The target is a bacterial DUF2853 domain-containing protein.

Target sequence: MAKAADYMDNVKKYDSGASEAVIQKICNYLGIALTNRDSSLVSCSDQTEIDRVVKGFCAKKLGQNASDAQTACEAVCATMKEDRMKSRVTFYYLLAKNSGGLGQFGG

Starting minibinder sequence: VEHLRRLARAEARDQNRGILALAYYRLYRATGDGRYKRALLAAFERRQDQMDDYSVTVVKRHIREARAD

The two are predicted to dock like this:
Amino acid sequence: MAKAADYMDNVKKYDSGASEAVIQKICNYLGIALTNRDSSLVSCSDQTEIDRVVKGFCAKKLGQNASDAQTACEAVCATMKEDRMKSRVTFYYLLAKNSGGLGQFGG
Amino acid sequence: VEHLRRLARAEARDQNRGILALAYYRLYRATGDGRYKRALLAAFERRQDQMDDYSVTVVKRHIREARAD
């Protein structure tokens, strides 16, 4: 079972005020993706993976159109560039925060 | 088996639909009890919009495998 505590240090690297309760709801949404190392990470160089984020999370949960979602993903990729291995929890958190969508996770 | 039951109860409380479906699949495999197969289907079909697309893909595969029995 994925626990928000395990992800908080990386999330707080990019937002020191991140709420553990919000991160737990993101972990719950991500579910099985967090049970495997490869699926718990986001590869910014893999456009197929980014398309999945755009068409899934960005479109279905955050309500973004494809163009805005692609731009939002590119911005998060740039923000997280120092993390060679980008945490999916942190990636999704920043997408929600930057779009004003943290309320979807109680934030 | 009892550890899986505890996991399923905890995940139902926590709204982690992907892990709940995984727990029911594993319970079905461990026991052969068709109630767990039905619970897996119910958890997925009412709640797939509450799961990441990767989790949806995994759960769909598990459902396909359970139906092949």

All structures and binding outcomes here are computed predictions, with no experimental measurements behind them.

## Variant 1: E11A

Put simply, E11A in the binder's first helix is predicted to make it stick to the target far more tightly. The glutamate rests against target M1, whereas the alanine hardly reaches it, and binder D14, N16 and I19 now all meet M1 instead. The likely explanation is that removing a long, charged side chain lets the methionine settle among these neighbours. E11A is carried forward, and this variant becomes the parent, the design on which further mutations are built and judged.

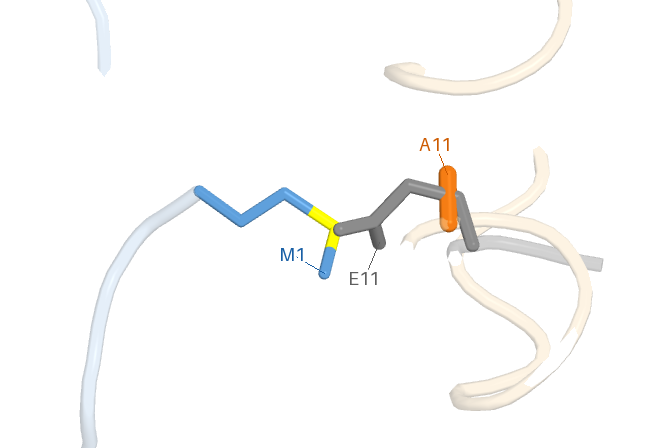
E11A beside target M1, with the old side chain in gray, the new one in orange and the target in blue. Here and below, any dashes link polar atoms that lie close in one sampled model; the discussion ignores those that don't recur across predictions.

## Variant 2: I19T

Following I19T in binder helix 2, the target is expected to be bound far more weakly than by the parent. Isoleucine lies against target M1, G31 and I32, while threonine keeps only M1. Both side chains branch close to the backbone, but threonine is shorter and polar, which probably leaves it unable to cover this nonpolar patch. The parent keeps I19.

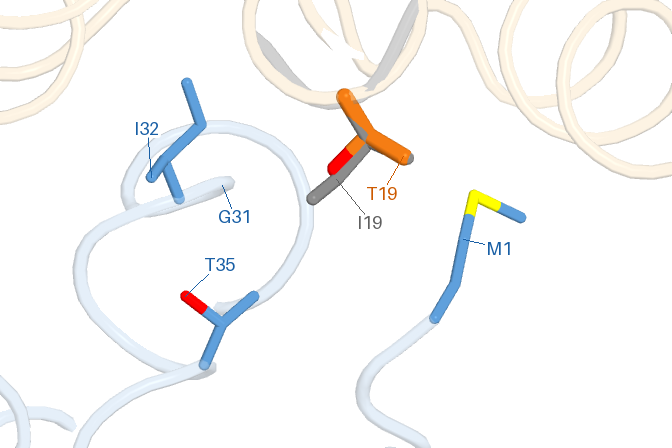
I19T with target M1, G31, I32 and T35.

## Variant 3: I19Y

Grafting I19Y onto the parent greatly loosens its modelled grip on the target. Tyrosine still meets target M1 and G31 and extends to T35, but it gives up I32, and binder D14 loses its contact with target M1. The large, flat ring seems to fit poorly where isoleucine sits, and reaching T35 does not make up for that. The mutation is dropped.

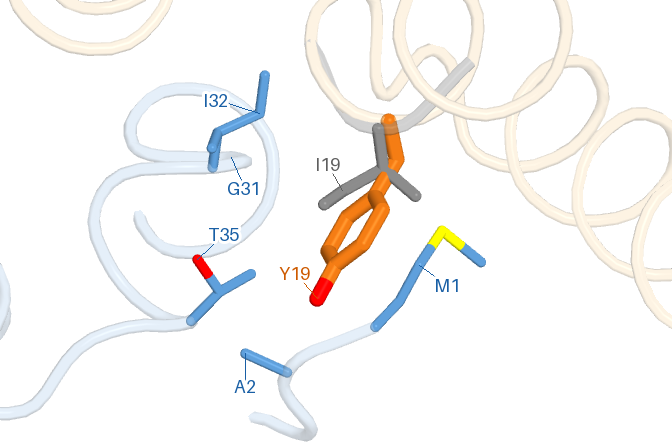
I19Y with target M1, A2, G31, I32 and T35.

## Variant 4: N16M

N16M, in the loop after binder helix 1, makes the binder stick much less tightly in the prediction. Methionine contacts target M1 and N28 just as asparagine does, but binder D14 and I19 both come away from M1. A longer side chain here may crowd the target methionine out of its place, so extra hydrophobic surface brings no benefit. N16 stays.

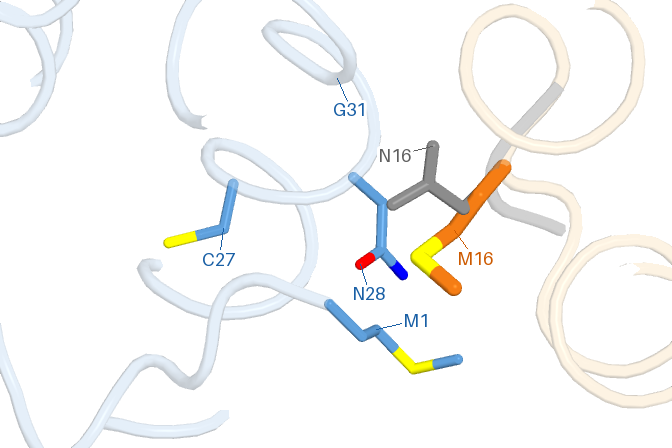
N16M among target M1, C27, N28 and G31.

## Variant 5: I19M

With I19M, the target is predicted to be bound about as well as by the parent. Methionine preserves the contacts with target M1, G31 and I32 and adds T35, while binder L7 and A11 close in on target M1. A flexible, nonpolar chain apparently can stand in for isoleucine when it still reaches I32. The added contacts bring no clear advantage, and the parent is unchanged.

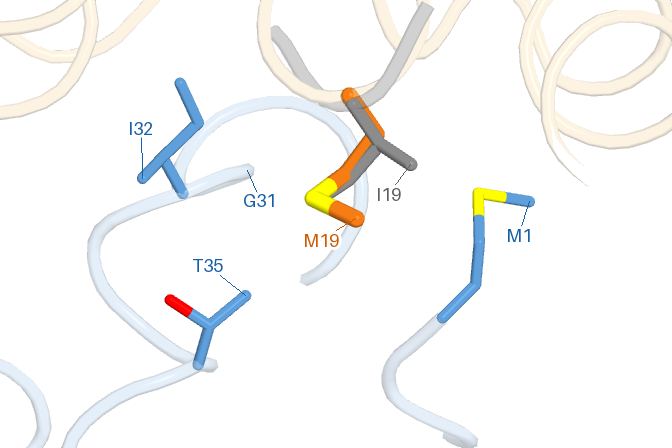
I19M with target M1, G31, I32 and T35.

## Variant 6: Q50R

Adding Q50R, in the loop between binder helices 3 and 4, leaves the parent's computed grip essentially unchanged. Glutamine and arginine both only graze target Y29. Nearby, binder Q48 gains contact with target K60, and binder D49 lies against target K61 and forms a backbone hydrogen bond to it. These contacts with flexible lysines seem to be worth little, and Q50R is not kept.

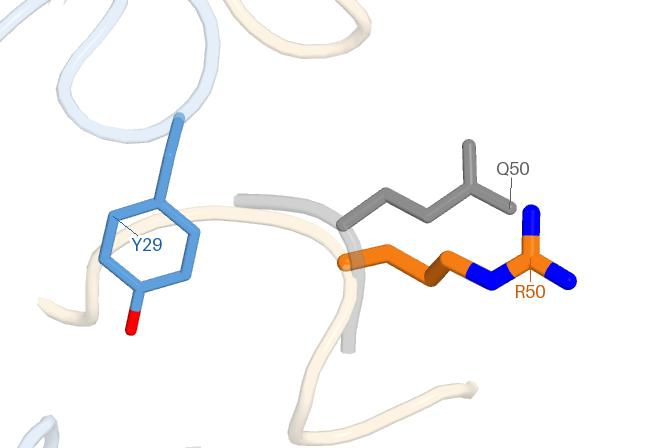
Q50R near target Y29.

## Variant 7: Q50I and M51I

Together, Q50I and M51I are predicted to make the binder hold the target far less tightly. Both loop positions merely brush target Y29 before and after, so the contacts do not explain the loss. Adjacent branched side chains might restrict the loop's shape, but neither mutation can be singled out. Both are discarded.

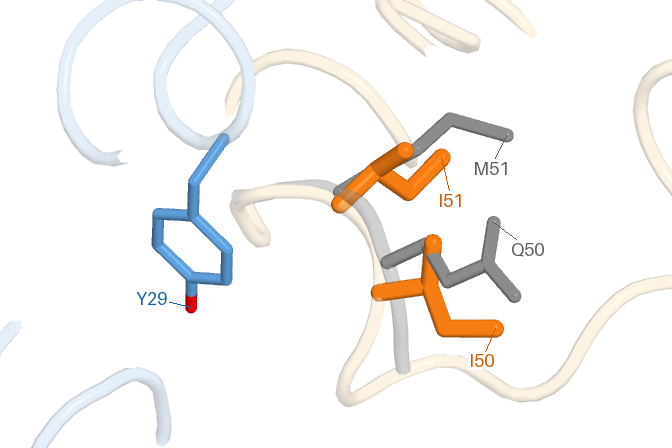
Q50I and M51I near target Y29.

## Variant 8: D14A and N16T

Following D14A at the end of binder helix 1 and N16T in the adjoining loop, modelled binding is weaker than the parent's. Alanine retains aspartate's contact with target M1 and its backbone hydrogen bond to target N28. Threonine stays against N28 and gains a hydrogen bond to its backbone, but loses asparagine's contact with M1. That loss may contribute, although the pair does not separate the two effects. Neither is adopted.

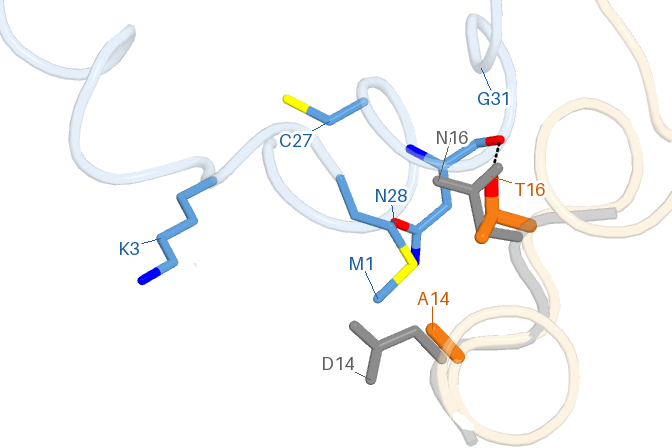
D14A and N16T with target M1, K3, C27, N28 and G31.

## Variant 9: N16S and V58M

Grafting N16S and V58M onto the parent sharply loosens its predicted grip. Serine keeps the contacts with target M1 and N28 and adds a hydrogen bond to the N28 backbone. In binder helix 4, methionine sits against target I32 as valine does. The contacts offer no clear cause: serine may fill its space less well, methionine may be too bulky, or both. The parent retains N16 and V58.

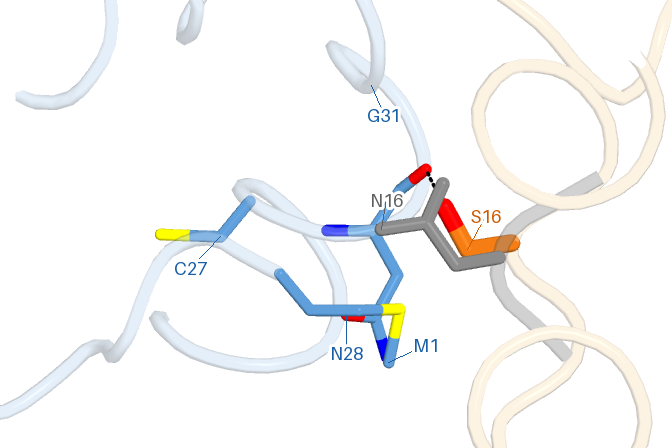
N16S with target M1, C27, N28 and G31.

## Variant 10: M51E and D52P

In short, M51E and D52P, in the loop before binder helix 4, make predicted binding far weaker. The variant cannot be placed reliably on the target, so its contacts are unknown. In the parent, M51 only skims target Y29, but D52 lies against target Y29 and L30 and makes a backbone-to-backbone hydrogen bond with Y29. Proline has no backbone NH and restricts the chain's angles, which could disrupt that pairing, though the new charge at position 51 may also matter. Both mutations are dropped.

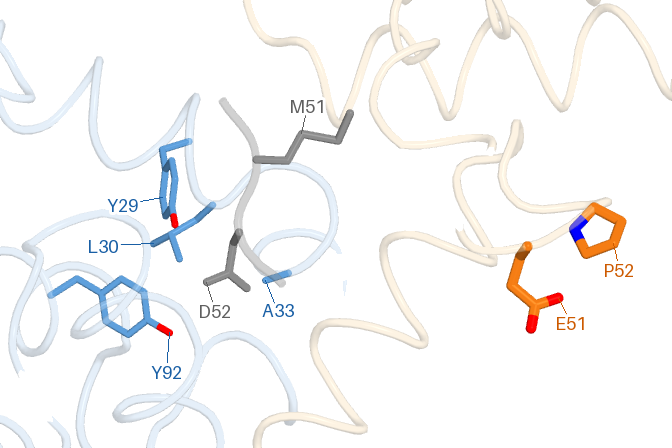
M51E and D52P laid onto the parent's pose, with target Y29, L30, A33 and Y92.

## Variant 11: A11V

After A11V in binder helix 1, the target is expected to be held much more weakly than by the parent. Valine presses directly on target M1, which alanine scarcely touches, and binder D14, N16 and I19 all lose M1. This mirrors the arrangement with glutamate at position 11. Since valine is uncharged, the shared problem is probably bulk, and A11 remains.

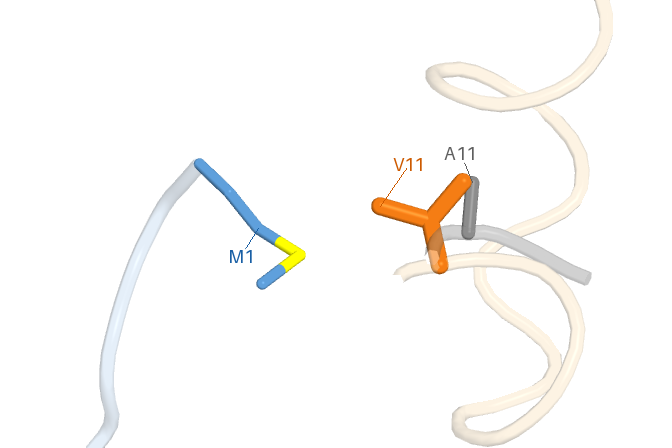
A11V beside target M1.

## Variant 12: Y54L

Placing Y54L in helix 4 of the parent leaves its modelled grip about the same. Tyrosine spreads across target I32, A33 and S39, whereas leucine contacts only A33. The ring's wider coverage therefore appears dispensable, perhaps because other binder residues also cover I32. With no gain from the change, the parent keeps Y54.

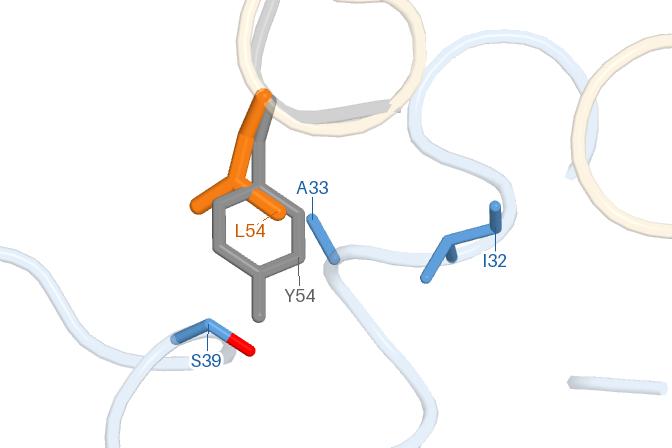
Y54L with target I32, A33 and S39.

## Variant 13: I19L

Put simply, I19L is predicted to make the binder stick less tightly. Leucine keeps target M1 but loses G31 and I32. It matches isoleucine in size and is similarly hydrophobic, so the position of its branch is the likely issue. Threonine, tyrosine and leucine all lose I32 and fare worse, while methionine keeps it and holds level. I19 stays in place.

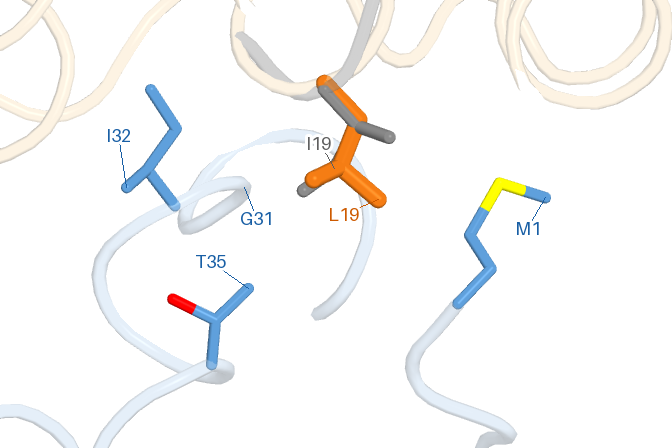
I19L with target M1, G31, I32 and T35.

## Variant 14: N16Q

Following N16Q, computed binding falls far below the parent's. Glutamine maintains asparagine's contacts with target M1 and N28 and even adds a hydrogen bond to N28, so the contacts do not account for the drop. Asparagine often stabilizes turns and the starts of helices, and moving its amide one carbon farther out could spoil such a role in this loop. The mutation is not kept.

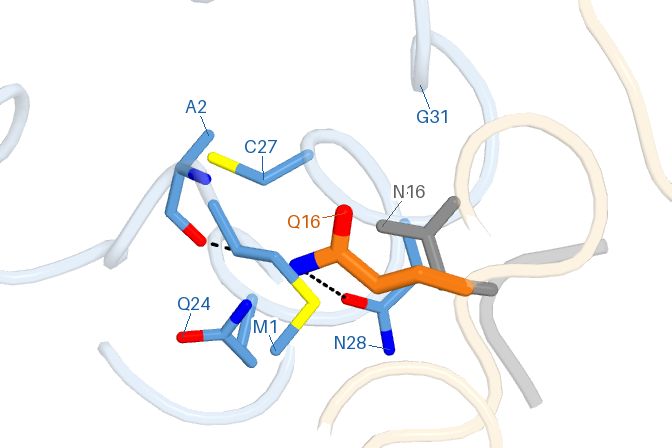
N16Q with target M1, A2, Q24, C27, N28 and G31.

## Variant 15: D14M and R47F

Grafting D14M and R47F onto the parent improves its predicted grip on the target. Methionine keeps aspartate's contact with target M1 and the backbone hydrogen bond to N28, and also reaches target Q24. Position 47, in binder helix 3, has no lasting target contact as either arginine or phenylalanine. A longer, nonpolar side chain beside M1 is a plausible source of the gain, but neither mutation is tested alone. Both are carried forward in the new parent, alongside E11A.

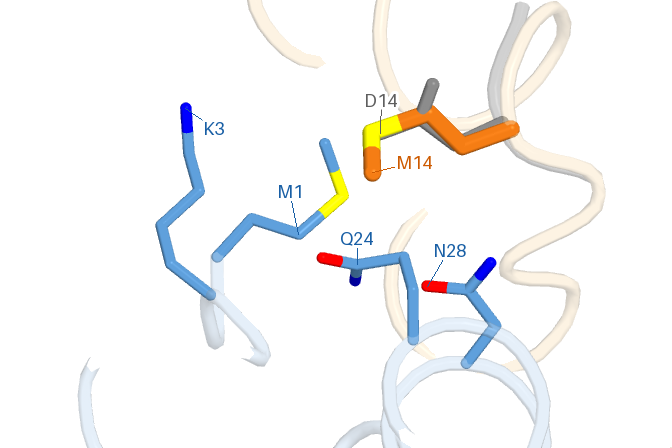
D14M with target M1, K3, Q24 and N28.

## Variant 16: R17N

R17N, at the start of binder helix 2, is predicted to leave the binder sticking much as before. Arginine and asparagine each make only glancing contact with target N28. Neither the length nor the positive charge of arginine seems important at this edge of the interface. The parent is unchanged.

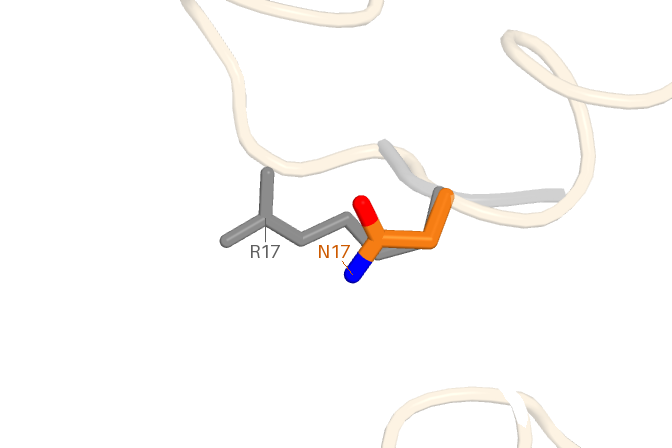
R17N on the binder, with no target residue near enough to be drawn.

## Variant 17: L7F and N16E

With L7F in binder helix 1 and N16E in the following loop, the target is expected to be bound far less well than by the parent. Position 7 hardly meets target M1 in either form, and glutamate keeps asparagine's contacts with target M1 and N28, leaving the loss unexplained by contacts. A longer, charged residue at 16 is a reasonable suspect given N16M and N16Q, but L7F may contribute. Neither is retained.

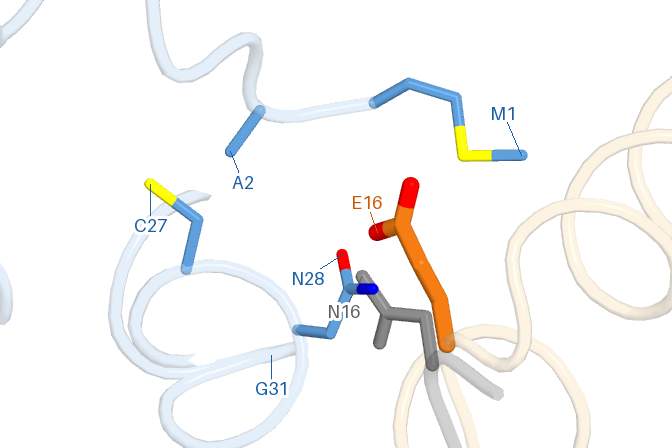
N16E with target M1, A2, C27, N28 and G31.

## Variant 18: Q50F

Introducing Q50F into the parent leaves its computed grip roughly unchanged. Phenylalanine, like glutamine, only brushes target Y29. This loop position accepts both an aromatic ring and the charged arginine tried earlier, suggesting that its side chain contributes little to the interface. Q50 is retained.

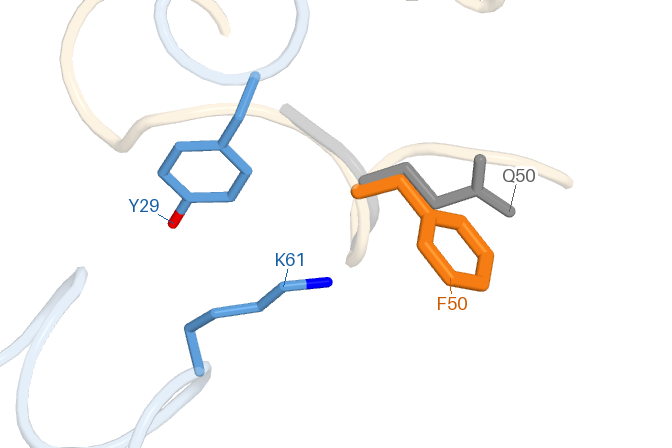
Q50F near target Y29 and K61.

## Variant 19: D52E

D52E, in the loop before binder helix 4, leaves the binder sticking about as tightly as before in the prediction. Glutamate preserves the backbone-to-backbone hydrogen bond with target Y29 and the contacts with Y29 and L30. Its longer side chain also lies against target Y92 and hydrogen bonds to it, without a clear benefit. Backbone placement may matter more here than side-chain reach, and the parent keeps D52.

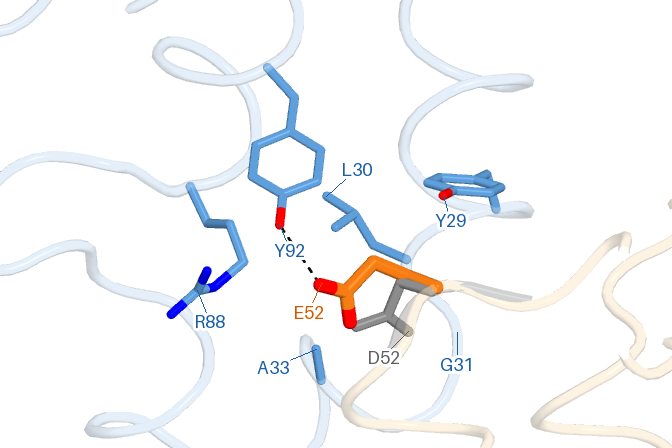
D52E with target Y29, L30, G31, A33, R88 and Y92.

## Final design

The best design overall is variant 15, which carries E11A, D14M and R47F. It is predicted to bind far better than the starting design, and its interface is modelled with confidence.

Final sequence: VEHLRRLARAAARMQNRGILALAYYRLYRATGDGRYKRALLAAFERFQDQMDDYSVTVVKRHIREARAD

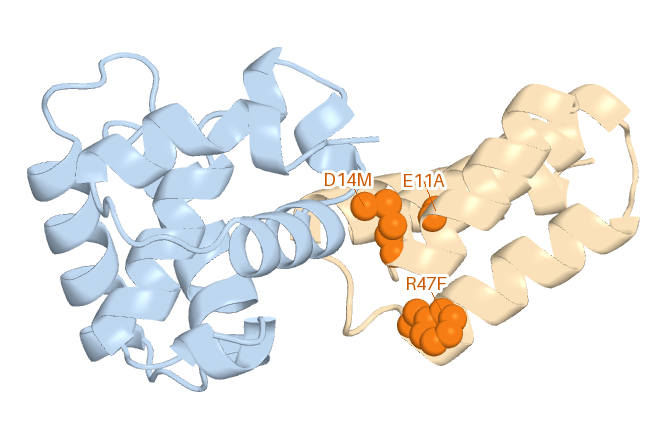
The final complex, with the target in pale blue, the binder in pale orange and the side chains changed by E11A, D14M and R47F as orange spheres.

## What this target wants from a binder

The predictions favor a binder that makes room for target M1 and covers the nonpolar patch at target G31 and I32. A small alanine at binder position 11 lets positions 14, 16 and 19 gather around M1. Methionine at 14, tested only together with F47, also reaches target Q24 while keeping the backbone hydrogen bond to N28. Position 16 favors asparagine against target M1 and N28, as every variant replacing it has weaker predicted binding. Position 19 needs a nonpolar side chain that reaches I32, either isoleucine or methionine.

Binder L22, Y54, S55 and V58 also surround target I32, with S55 hydrogen bonding to the backbone of target L30 and I32. Leucine can replace Y54, but the needs of the others are uncertain, since L22 and S55 are never varied and V58 changes only in a pair. Binder position 52 pairs its backbone with target Y29 and accepts aspartate or glutamate. At the margins, binder position 17 tolerates asparagine, and 50 tolerates arginine or phenylalanine.

On the binder, the predictions argue against glutamate or valine at 11, replacing N16, and threonine, tyrosine or leucine at 19. They also disfavor Q50I with M51I, and M51E with D52P, in the loop facing target Y29. An added contact or hydrogen bond often brings no predicted gain on this target, where side-chain size and shape appear to count for more.